Student: The target is a PF12395 family protein from Leptospira, and the sequence may be one domain of it: MKKIEYSEIQISFSETTTYDLKQLNQKATSFWDDLSIGPIYHINTEVGQKKRQQWLFKNISFDEHYFSDFIQCLKEIHSIPKDLPITIWKGDCARDHLGLCFIISLLEGQNQIRVIHASKAYKELFHKDYEVFSTGQLSSEEISKIYEKSKENPFLTNLEKTNLKKEWETFLNSTNLLRVRKGDLVLSVEENHLDSFIIECAKKLDAQNSFCDAIRLIGTTLSDYEQLIQDRFWEYRLRTLITQGIFKIEGSLESYSTYKVKLTIK
The starting binder is a nanobody, numbered straight along the chain shown: QVQLVESGGGLVQAGGSLRLSCAASGSRYRMELFGWYRQAPGKQRDFLAVIPADGATSYADSVKGRFTISRDNAKNTAYLQMNSLKVEDTAVYYCAAYKSYNEPGFYWGQGTQVTVSS

Structure prediction before any mutation:
């Protein structure tokens, strides 16, 4: 009589949220991969997963445990009993939406699934000026209150699951390397979608006239862009612009704290 | 929720010094980047300095040599040491932080007033 039987399992896209849920005596796990960046073409296959690992290693730098951690994550999802209800936590960002679509595709309609739209619930419950795009931004008390508000949300209908699976098929069959939020939608875009903004930021920093520290340029893209794109993808594009001759470089390409850039264009 | 709390602002005479602090509360993970900015009345927010978890800092030319950014990773806190203050340094000073890895997040502090009198 030592084992606790859980009536459901929580899935989040934030290790912080999963930790907080466990401290509240919930069964919880994370899907942590950021599917808004890099190749996801046929990621449901070993070939697709290995191609993604190779691309991330080459272009985004050191995540030497990526493949083994991804496989372990999938094993954990597949081990969920088919009759156990699942509650999925998501914020209002491309990463979480793609994670939702992927998890739904993995489960093949076998579980009852409830979705907590944490960004919306936060706004409704707390009425604060601070916007929440990731559940990792929430305290354990806020997680608890949002859960109490949302625990009676209806399970996804078969139509809703089907629509998410159809949406997932469009991403799964896309060779794009970037997905972004546009309004209420998540869309595949060309990998150079951000390049004009990098150049705009560089001009603000006077990089047409003198070398600018890459860390300052990357910091400016993070602070000024309309949505959160992770720093390693911003730098991947900057390195690509250097290779294309749009920027000159001073220093070494070890990290964005080790070099400076200057625009070669007017 | 993750919040950035600035402190250490106030009134100081020209030539004086102040040390600003910015604590990132509510995160178990260290911030990848901390930055300091300022905004004078009627002006746009200006970059001052940025510090990564590891590696070299960067400064705006207007404050290089007078301001020093530093951080304490164990406390998830950034500092701005401001020396040789001038009247034109009068502004609201803002901390910014970026959390990377598995859950990217960007955060702004509420600001702290610095007033330099002649």
């Amino acid at each position: 009589m030592k084992k606790i039987e859980y009536s459901e399992i929580q899935i989040s896209f934030s290790e912080t949220t999963t930790y907080d849920l466990k401290q509240l005596n919930q069964k919880a796990t994370s899907f942590w991969d950021d599917l808004s960046i890099g190749p996801i073409y046929h990621i449901n296959t070993e070939v697709g997963q290995k191609k993604r690992q190779q691309w991330l290693f080459k272009n985004i730098s050191f995540d030497e445990h990526y493949f083994s951690d991804f496989i372990q994550c999938l094993k954990e999802i597949h081990s969920i009993p088919k009759d156990l209800p699942i509650t999925i936590w998501k914020g209002d960002c491309a990463r979480d939406h793609l994670g939702l679509c992927f998890i739904i595709s993995l489960l093949e309609g076998q579980n009852q699934i409830r979705v907590i739209h944490a960004s919306k619930a936060y706004k409704e419950l707390f009425h604060k000026d601070y916007e929440v795009f990731s559940t990792g931004q929430l305290s354990s008390e806020e997680i608890s209150k949002i859960y109490e508000k949302s625990k009676e949300n209806p399970f996804l209908t078969n139509l809703e699951k089907t629509n998410l699976k159809k949406e997932w098929e469009t991403f799964l069959n896309s060779t794009n390397l970037l997905r972004v939020r546009k309004g209420d939608l998540v869309l595949s875009v060309e990998e150079n979608h951000l390049d004009s903004f990098i150049i705009e930021c560089a001009k603000k920093l006077d990089a047409q006239n003198s070398f600018c520290d890459a860390i300052r340029l990357i910091g400016t893209t993070l602070s000024d862009y309309e949505q959160l794109i992770q720093d390693r993808f911003w730098e991947y594009r900057l390195r690509t612009l250097i290779t294309q001759g749009i920027f000159k470089i001073e220093g070494s390409l070890e990290s964005y704290s080790t070099y400076k850039v200057k625009l070669t264009i007017k | 929720q993750v919040q950035l709390v600035e402190s250490g602002g106030g009134l100081v005479q020209a030539g004086g010094s102040l040390r600003l602090s910015c604590a990132a509360s509510g995160s178990r993970y260290r911030m990848e980047l901390f930055g300091w900015y300022r905004q004078a009345p009627g002006k746009q927010r200006d970059f001052l300095a940025v510090i990564p978890a590891d590696g070299a800092t960067s400064y705006a030319d207007s404050v290089k040599g007078r301001f020093t950014i530093s951080r304490d990773n164990a406390k998830n806190t950034a500092y701005l040491q401001m020396n040789s203050l001038k009247v034109e340094d009068t502004a609201v000073y803002y901390c910014a932080a970026y959390k990377s890895y598995n859950e990217p997040g960007f955060y702004w502090g509420q600001g702290t007033q610095v007033t330099v009198s002649s």
All the structures here are computed models, and whether each change strengthens or weakens binding is likewise a computer prediction that no measurement has confirmed.

Student: Take the first mutant, with two swaps in CDR3: serine 100 to glutamine and tyrosine 107 to proline. How does it fare?

Tutor: It is expected to be a much weaker binder than the starting design, which stays the running best. In that design, the binder's Tyr107 packs against the target's Gln137, while Ser100 has no steady partner. The model can't place either new side chain with confidence, so the contacts explain little. One plausible factor is that proline has no aromatic ring to lay against Gln137, but the swaps came together and neither can be singled out.

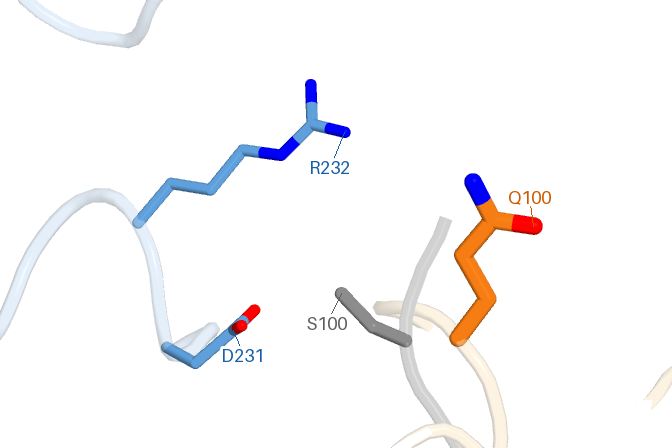
Serine 100 to glutamine, laid onto the earlier design's pose, with the old side chain in gray, the new one in orange and target residues Asp231 and Arg232 in blue. Throughout, dashed lines are the polar contacts of just the one model drawn; some don't hold up in repeat predictions, and the text doesn't count them.

Student: Next is a single swap near the end of CDR3, phenylalanine 106 to leucine. Does the ring matter there?

Tutor: Not much, it seems: the mutant comes out level with the running best in the prediction, and isn't carried forward. Phe106 packs on the target's Leu222 and Ser223, and Leu106 keeps only the Ser223 contact. Leucine is still greasy and fairly bulky, which may be enough at this spot.

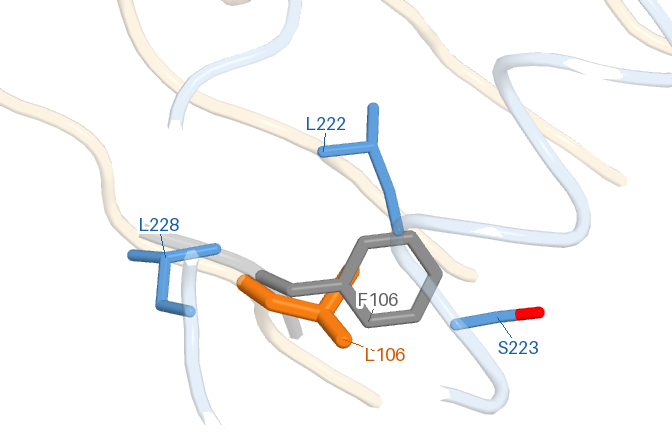
Phenylalanine 106 to leucine, beside target residues Leu222, Ser223 and Leu228.

Student: What if that same phenylalanine 106 becomes isoleucine, along with alanine 56 to glutamine in CDR2?

Tutor: This pair comes out behind in the prediction, so the running best is unchanged. The new side chains look well placed. Ile106 still packs on Leu222 and Ser223, and residue 56, which had only grazed the target, now shares a backbone-to-backbone hydrogen bond with Ser257. The losses are at the binder's front end, where Gln1 gives up its hydrogen bonds to Tyr122 and Glu142, and Val2 its backbone bond with Gln137. Those losses may outweigh the gains, though the model doesn't show which swap causes them.

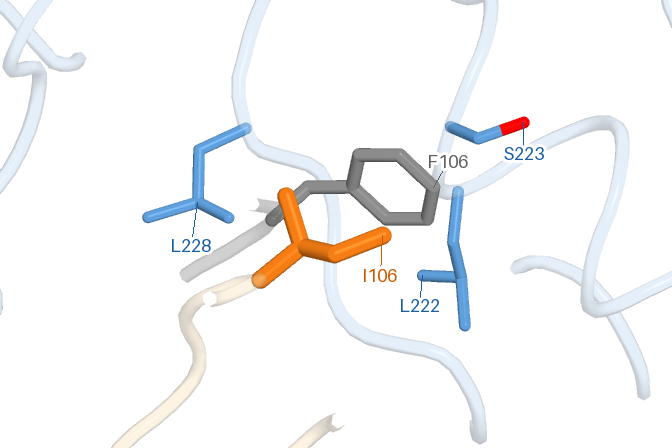
Phenylalanine 106 to isoleucine, beside target residues Leu222, Ser223 and Leu228.

Student: Now leucine 33 to phenylalanine in CDR1, plus serine 58 to tyrosine in CDR2. Two larger side chains?

Tutor: Predicted affinity is lower, and the mutant is dropped. Leu33 packs on the target's Ile215, whereas Phe33 turns to Leu222. Ser58 holds Asp213 with a hydrogen bond. Tyr58 touches more of the target, packing on Asp213, Ile215 and Ser257 and bonding to the backbone of Ser257, but it no longer has the bond to Asp213. Losing that polar link to a charged residue may be part of the cost, with Phe33 an equally open suspect.

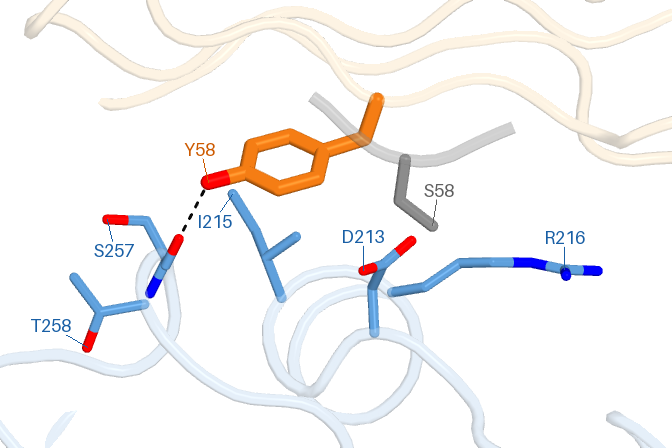
Serine 58 to tyrosine, near target residues Asp213, Ile215 and Ser257.

Student: How about leucine 33 to methionine together with tyrosine 98 to lysine, in CDR3?

Tutor: The pair is expected to hurt binding badly, and the running best stands. Tyr98 does two jobs at once: it packs on Leu222 and Asp231, and it hydrogen-bonds to Asp231, both side chain and backbone. Lysine's positive charge might seem to suit Asp231, yet it brings no aromatic ring to cover Leu222. That is only an inference, since neither new side chain has a trustworthy position and the methionine could share the blame.

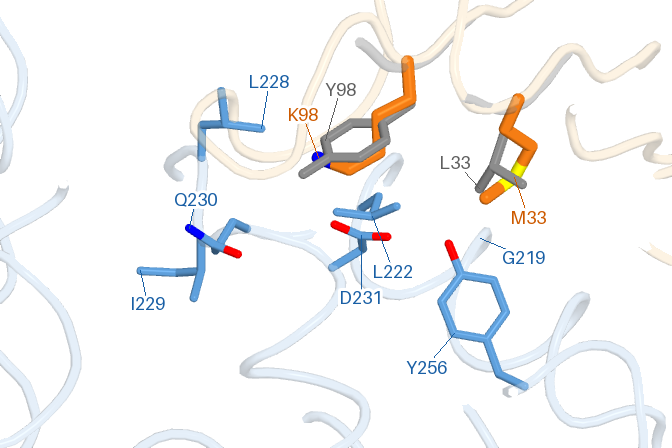
Tyrosine 98 to lysine and leucine 33 to methionine, laid onto the earlier design's pose, near target residues Leu222 and Asp231.

Student: Here's a single swap in CDR1: tyrosine 29 to lysine. What does the charge do?

Tutor: This mutant is expected to be a stronger binder, and it becomes the running best. Tyr29 had only brushed past the target's Glu15 and Thr16. Lys29 forms a salt bridge with Glu15, and that pairing of opposite charges probably accounts for the gain, even though Gln1 loses its hydrogen bond to Tyr122.

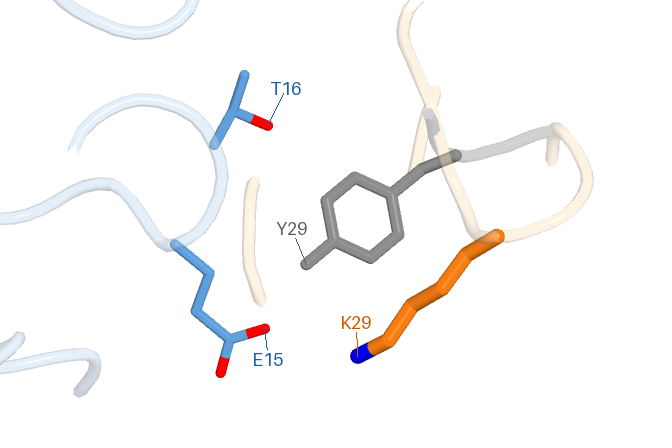
Tyrosine 29 to lysine, beside target residues Glu15 and Thr16.

Student: Keeping Lys29, two neighbors in CDR3 change: asparagine 102 to arginine and glutamate 103 to aspartate. What happens?

Tutor: The mutant comes out ahead in the prediction, so both swaps are carried forward. Asn102 had reached the target only through its backbone, bonded to Arg95. Arg102 keeps that bond and adds salt bridges to Glu15 and Asp69, as well as packing on Trp32. Asp103 holds on to the hydrogen bonds Glu103 made with Ser14 and Thr16. The new contacts are mostly the arginine's, which suggests its charge matters here, but the aspartate wasn't tried alone.

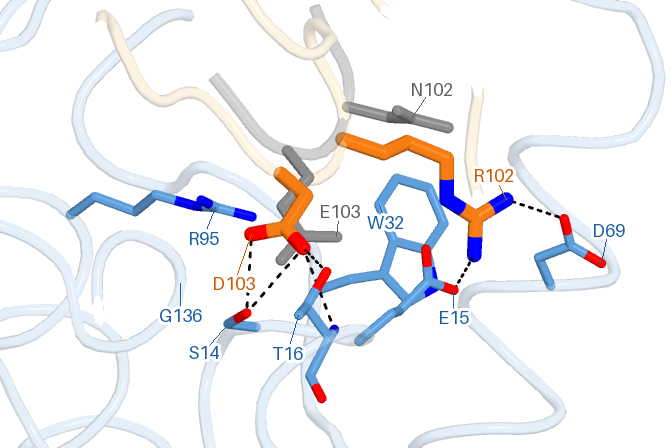
Asparagine 102 to arginine and glutamate 103 to aspartate, near target residues Ser14, Glu15, Thr16, Trp32 and Asp69.

Student: Suppose that new arginine 102 becomes serine, and tyrosine 98 becomes threonine?

Tutor: Predicted affinity is far lower, and the running best is kept. Thr98 just grazes Asp231, losing the packing on Leu222 and the hydrogen bonds. Ser102 still bonds to Glu15 and touches Trp32, but it has no charge with which to bridge Glu15 and Asp69. The whole binder also shifts: Glu32 gains a salt bridge with Arg232, while Phe47 and Pro52 lose their packing on Arg216 and Ile215. Two small, uncharged side chains probably can't replace what was there, though their shares can't be separated.

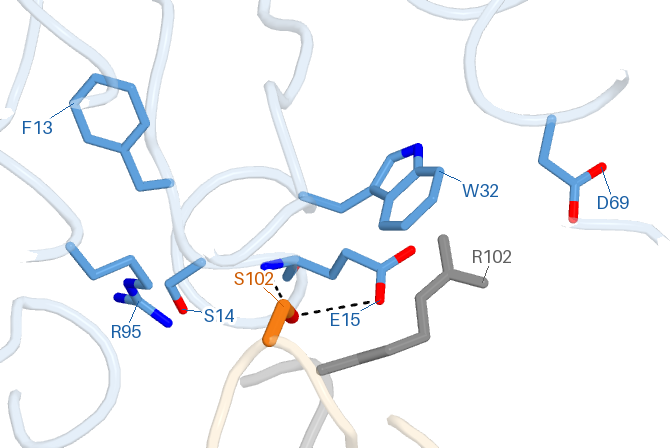
Arginine 102 to serine, near target residues Glu15, Trp32, Asp69 and Arg95.

Student: Back to CDR2 for serine 58 to asparagine, on its own. Isn't that a mild change?

Tutor: It looks mild, yet the mutant is expected to be a weaker binder and goes no further. Asn58 keeps the hydrogen bond to Asp213 and adds packing on Ile215, and Arg28 picks up a hydrogen bond to Tyr19. The contacts don't explain the drop. All that can be said is that a slightly larger polar side chain isn't favored here.

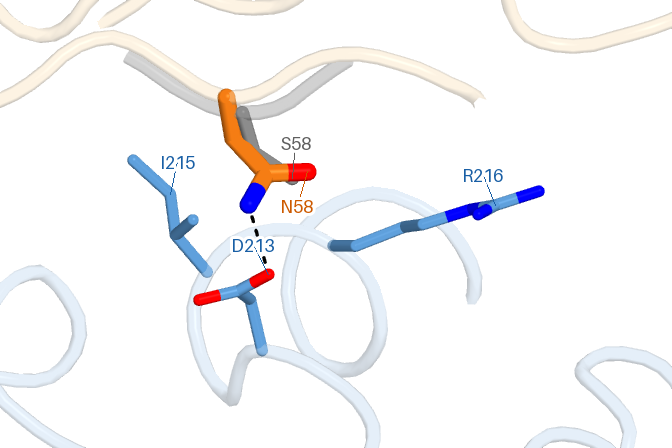
Serine 58 to asparagine, beside target residues Asp213, Ile215 and Arg216.

Student: Then tyrosine 98 to threonine again, this time with tyrosine 107 to phenylalanine?

Tutor: Once more the prediction is for much weaker binding, and the running best doesn't change. Phe107 sits well enough, packing on Gly136 and Gln137. Thr98 barely reaches Leu222 and makes no bond to Asp231. Since threonine lacks both the ring and the reach of tyrosine, it is the likelier problem, but losing the hydroxyl at 107 can't be ruled out.

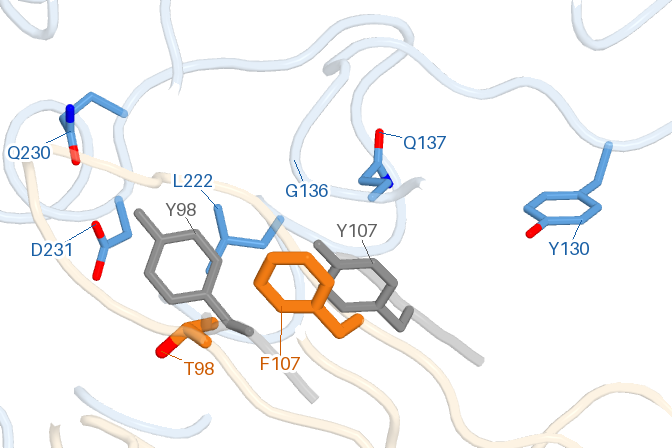
Tyrosine 98 to threonine and tyrosine 107 to phenylalanine, near target residues Gly136, Gln137, Leu222 and Asp231.

Student: What about valine 50 to phenylalanine in CDR2, with phenylalanine 106 to threonine in CDR3?

Tutor: That mutant falls far behind in the prediction and is set aside. Phe50 actually spreads over more of the target, packing on Ile215, Arg216 and Gly219 where Val50 had only Ile215. Thr106, by contrast, merely skims the surface where Phe106 had packed on Leu222 and Ser223. A small, partly polar side chain is probably a poor match for that greasy contact, although the bulk at 50 may hurt too.

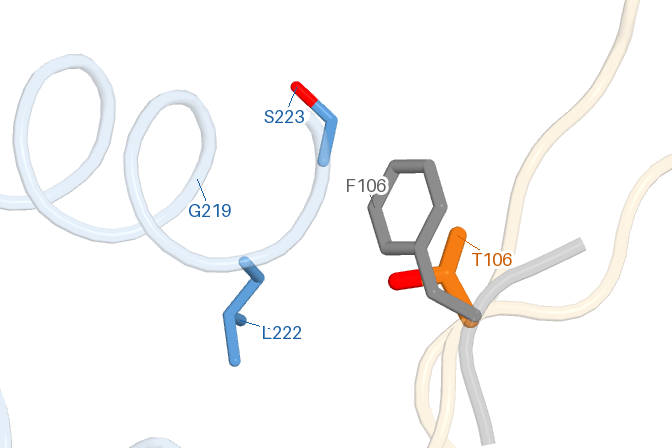
Phenylalanine 106 to threonine, beside target residues Gly219, Leu222 and Ser223.

Student: Try serine 58 to arginine and arginine 102 to isoleucine. Does moving the charge work?

Tutor: The combination is expected to hurt severely, so the running best remains. The model gives neither new side chain a reliable position, which leaves little to read from contacts. Isoleucine is uncharged, so it can't form the salt bridges Arg102 makes with Glu15 and Asp69, and that is a reasonable partial explanation. How much Arg58 adds is unknown.

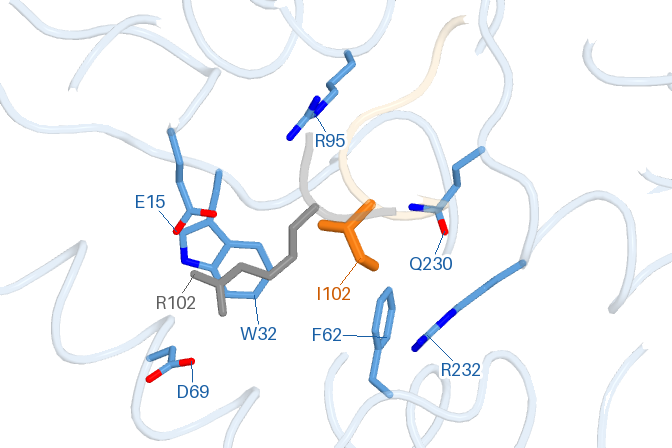
Arginine 102 to isoleucine, laid onto the earlier design's pose, near target residues Glu15, Trp32, Asp69 and Arg95.

Student: Next, proline 52 to alanine in CDR2 and lysine 99 to arginine in CDR3. What do they do?

Tutor: Together they are expected to help, and this mutant is the new running best. Arg99 keeps the hydrogen bond to Thr16 that Lys99 had. Ala52 gives up Pro52's packing on Ile215, but its neighbors gain: Asp54 bonds to Ser257, Ala56 packs on Ser257, and Ser100 bonds to Asp231. Perhaps the smaller alanine lets CDR2 settle better against Ser257. The two swaps weren't tested apart.

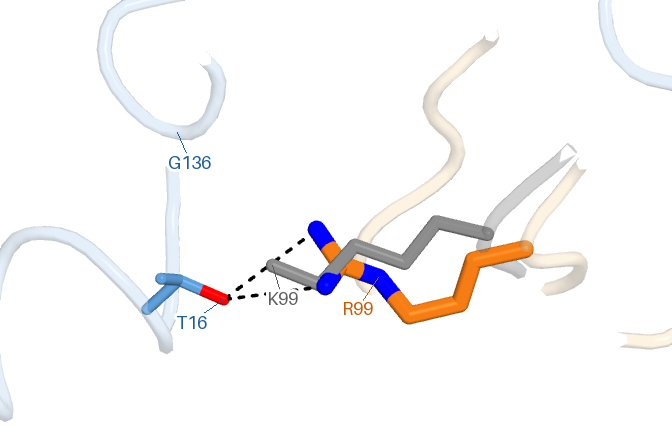
Lysine 99 to arginine, beside target residues Thr16 and Gly136.

Student: From there, serine 58 to glycine and serine 100 to tyrosine?

Tutor: This one comes out behind, and the running best is retained. Gly58 has no side chain with which to bond Asp213. Tyr100 trades Ser100's bond to Asp231 for one to Asp34, and packs on Asp34, Leu228 and Gln230. Around it, Tyr101 loses its backbone bond to Gln230 and its packing on Arg232. The lost bonds may outweigh the added aromatic contact, but the blame can't be divided.

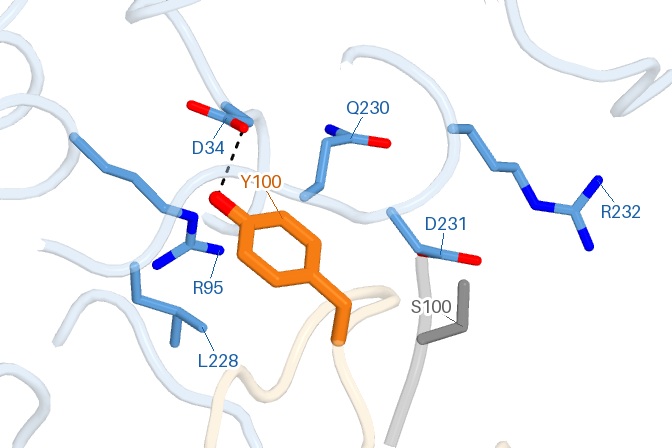
Serine 100 to tyrosine, near target residues Asp34, Leu228, Gln230 and Asp231.

Student: And phenylalanine 34 to methionine, in CDR1?

Tutor: Predicted affinity is essentially unchanged, so the swap isn't adopted. Neither side chain has a steady contact with the target, which fits the flat result.

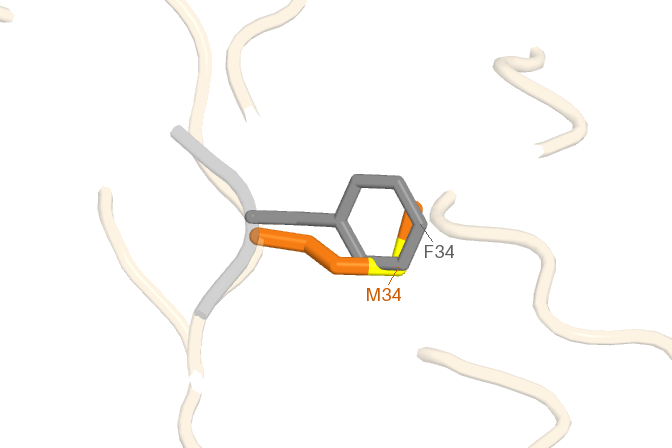
Phenylalanine 34 to methionine, with no target residue close enough to be drawn.

Student: Which design ends up best overall?

Tutor: It is the one carrying tyrosine 29 to lysine, proline 52 to alanine, lysine 99 to arginine, asparagine 102 to arginine and glutamate 103 to aspartate. It is predicted to bind far more strongly than the starting design: QVQLVESGGGLVQAGGSLRLSCAASGSRKRMELFGWYRQAPGKQRDFLAVIAADGATSYADSVKGRFTISRDNAKNTAYLQMNSLKVEDTAVYYCAAYRSYRDPGFYWGQGTQVTVSS

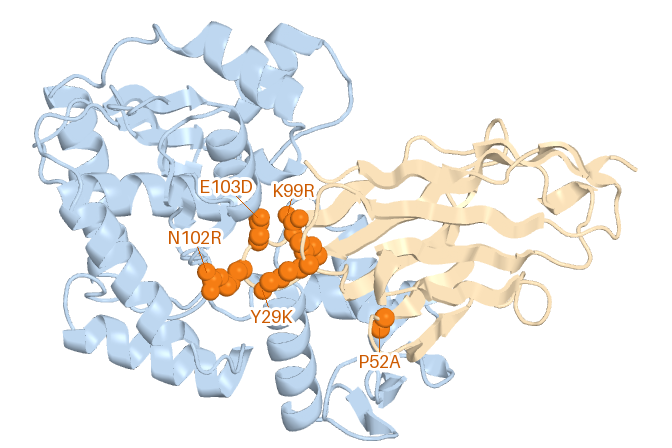
The whole final complex, with the target in pale blue, the binder in pale orange and the side chains that differ from the start as orange spheres.

Student: So what does this target want from a binder?

Tutor: The predictions favor positive charge facing the target's Glu15 and Asp69. Arg102 supplies it, and both mutants that removed it fell far behind, though each carried a second swap. Lys29 helped on its own, but its bridge to Glu15 isn't among the steady contacts of the final model, so its role there is less certain. Next door, a short acid at 103 suits Ser14 and Thr16.

Position 98 calls for tyrosine, which offers a ring for Leu222 and hydrogen bonds for Asp231. Lysine and threonine there appeared only in mutants with large predicted losses, always alongside another swap. Position 106 needs a greasy side chain: leucine matches phenylalanine, isoleucine is unproven, and threonine looks risky.

At 58, keep the small serine that bonds to Asp213. Asparagine alone was predicted to weaken binding, and tyrosine, arginine and glycine all sat in losing pairs. Leu33 and Val50 cover Ile215, and no replacement tried at either came out ahead. Alanine at 52 and arginine at 99 are favored as a pair. Position 34 tolerates change, but offers little to gain.

Above all, avoid judging a swap by how much it touches. Several mutants here gained contacts and were still predicted to bind less well.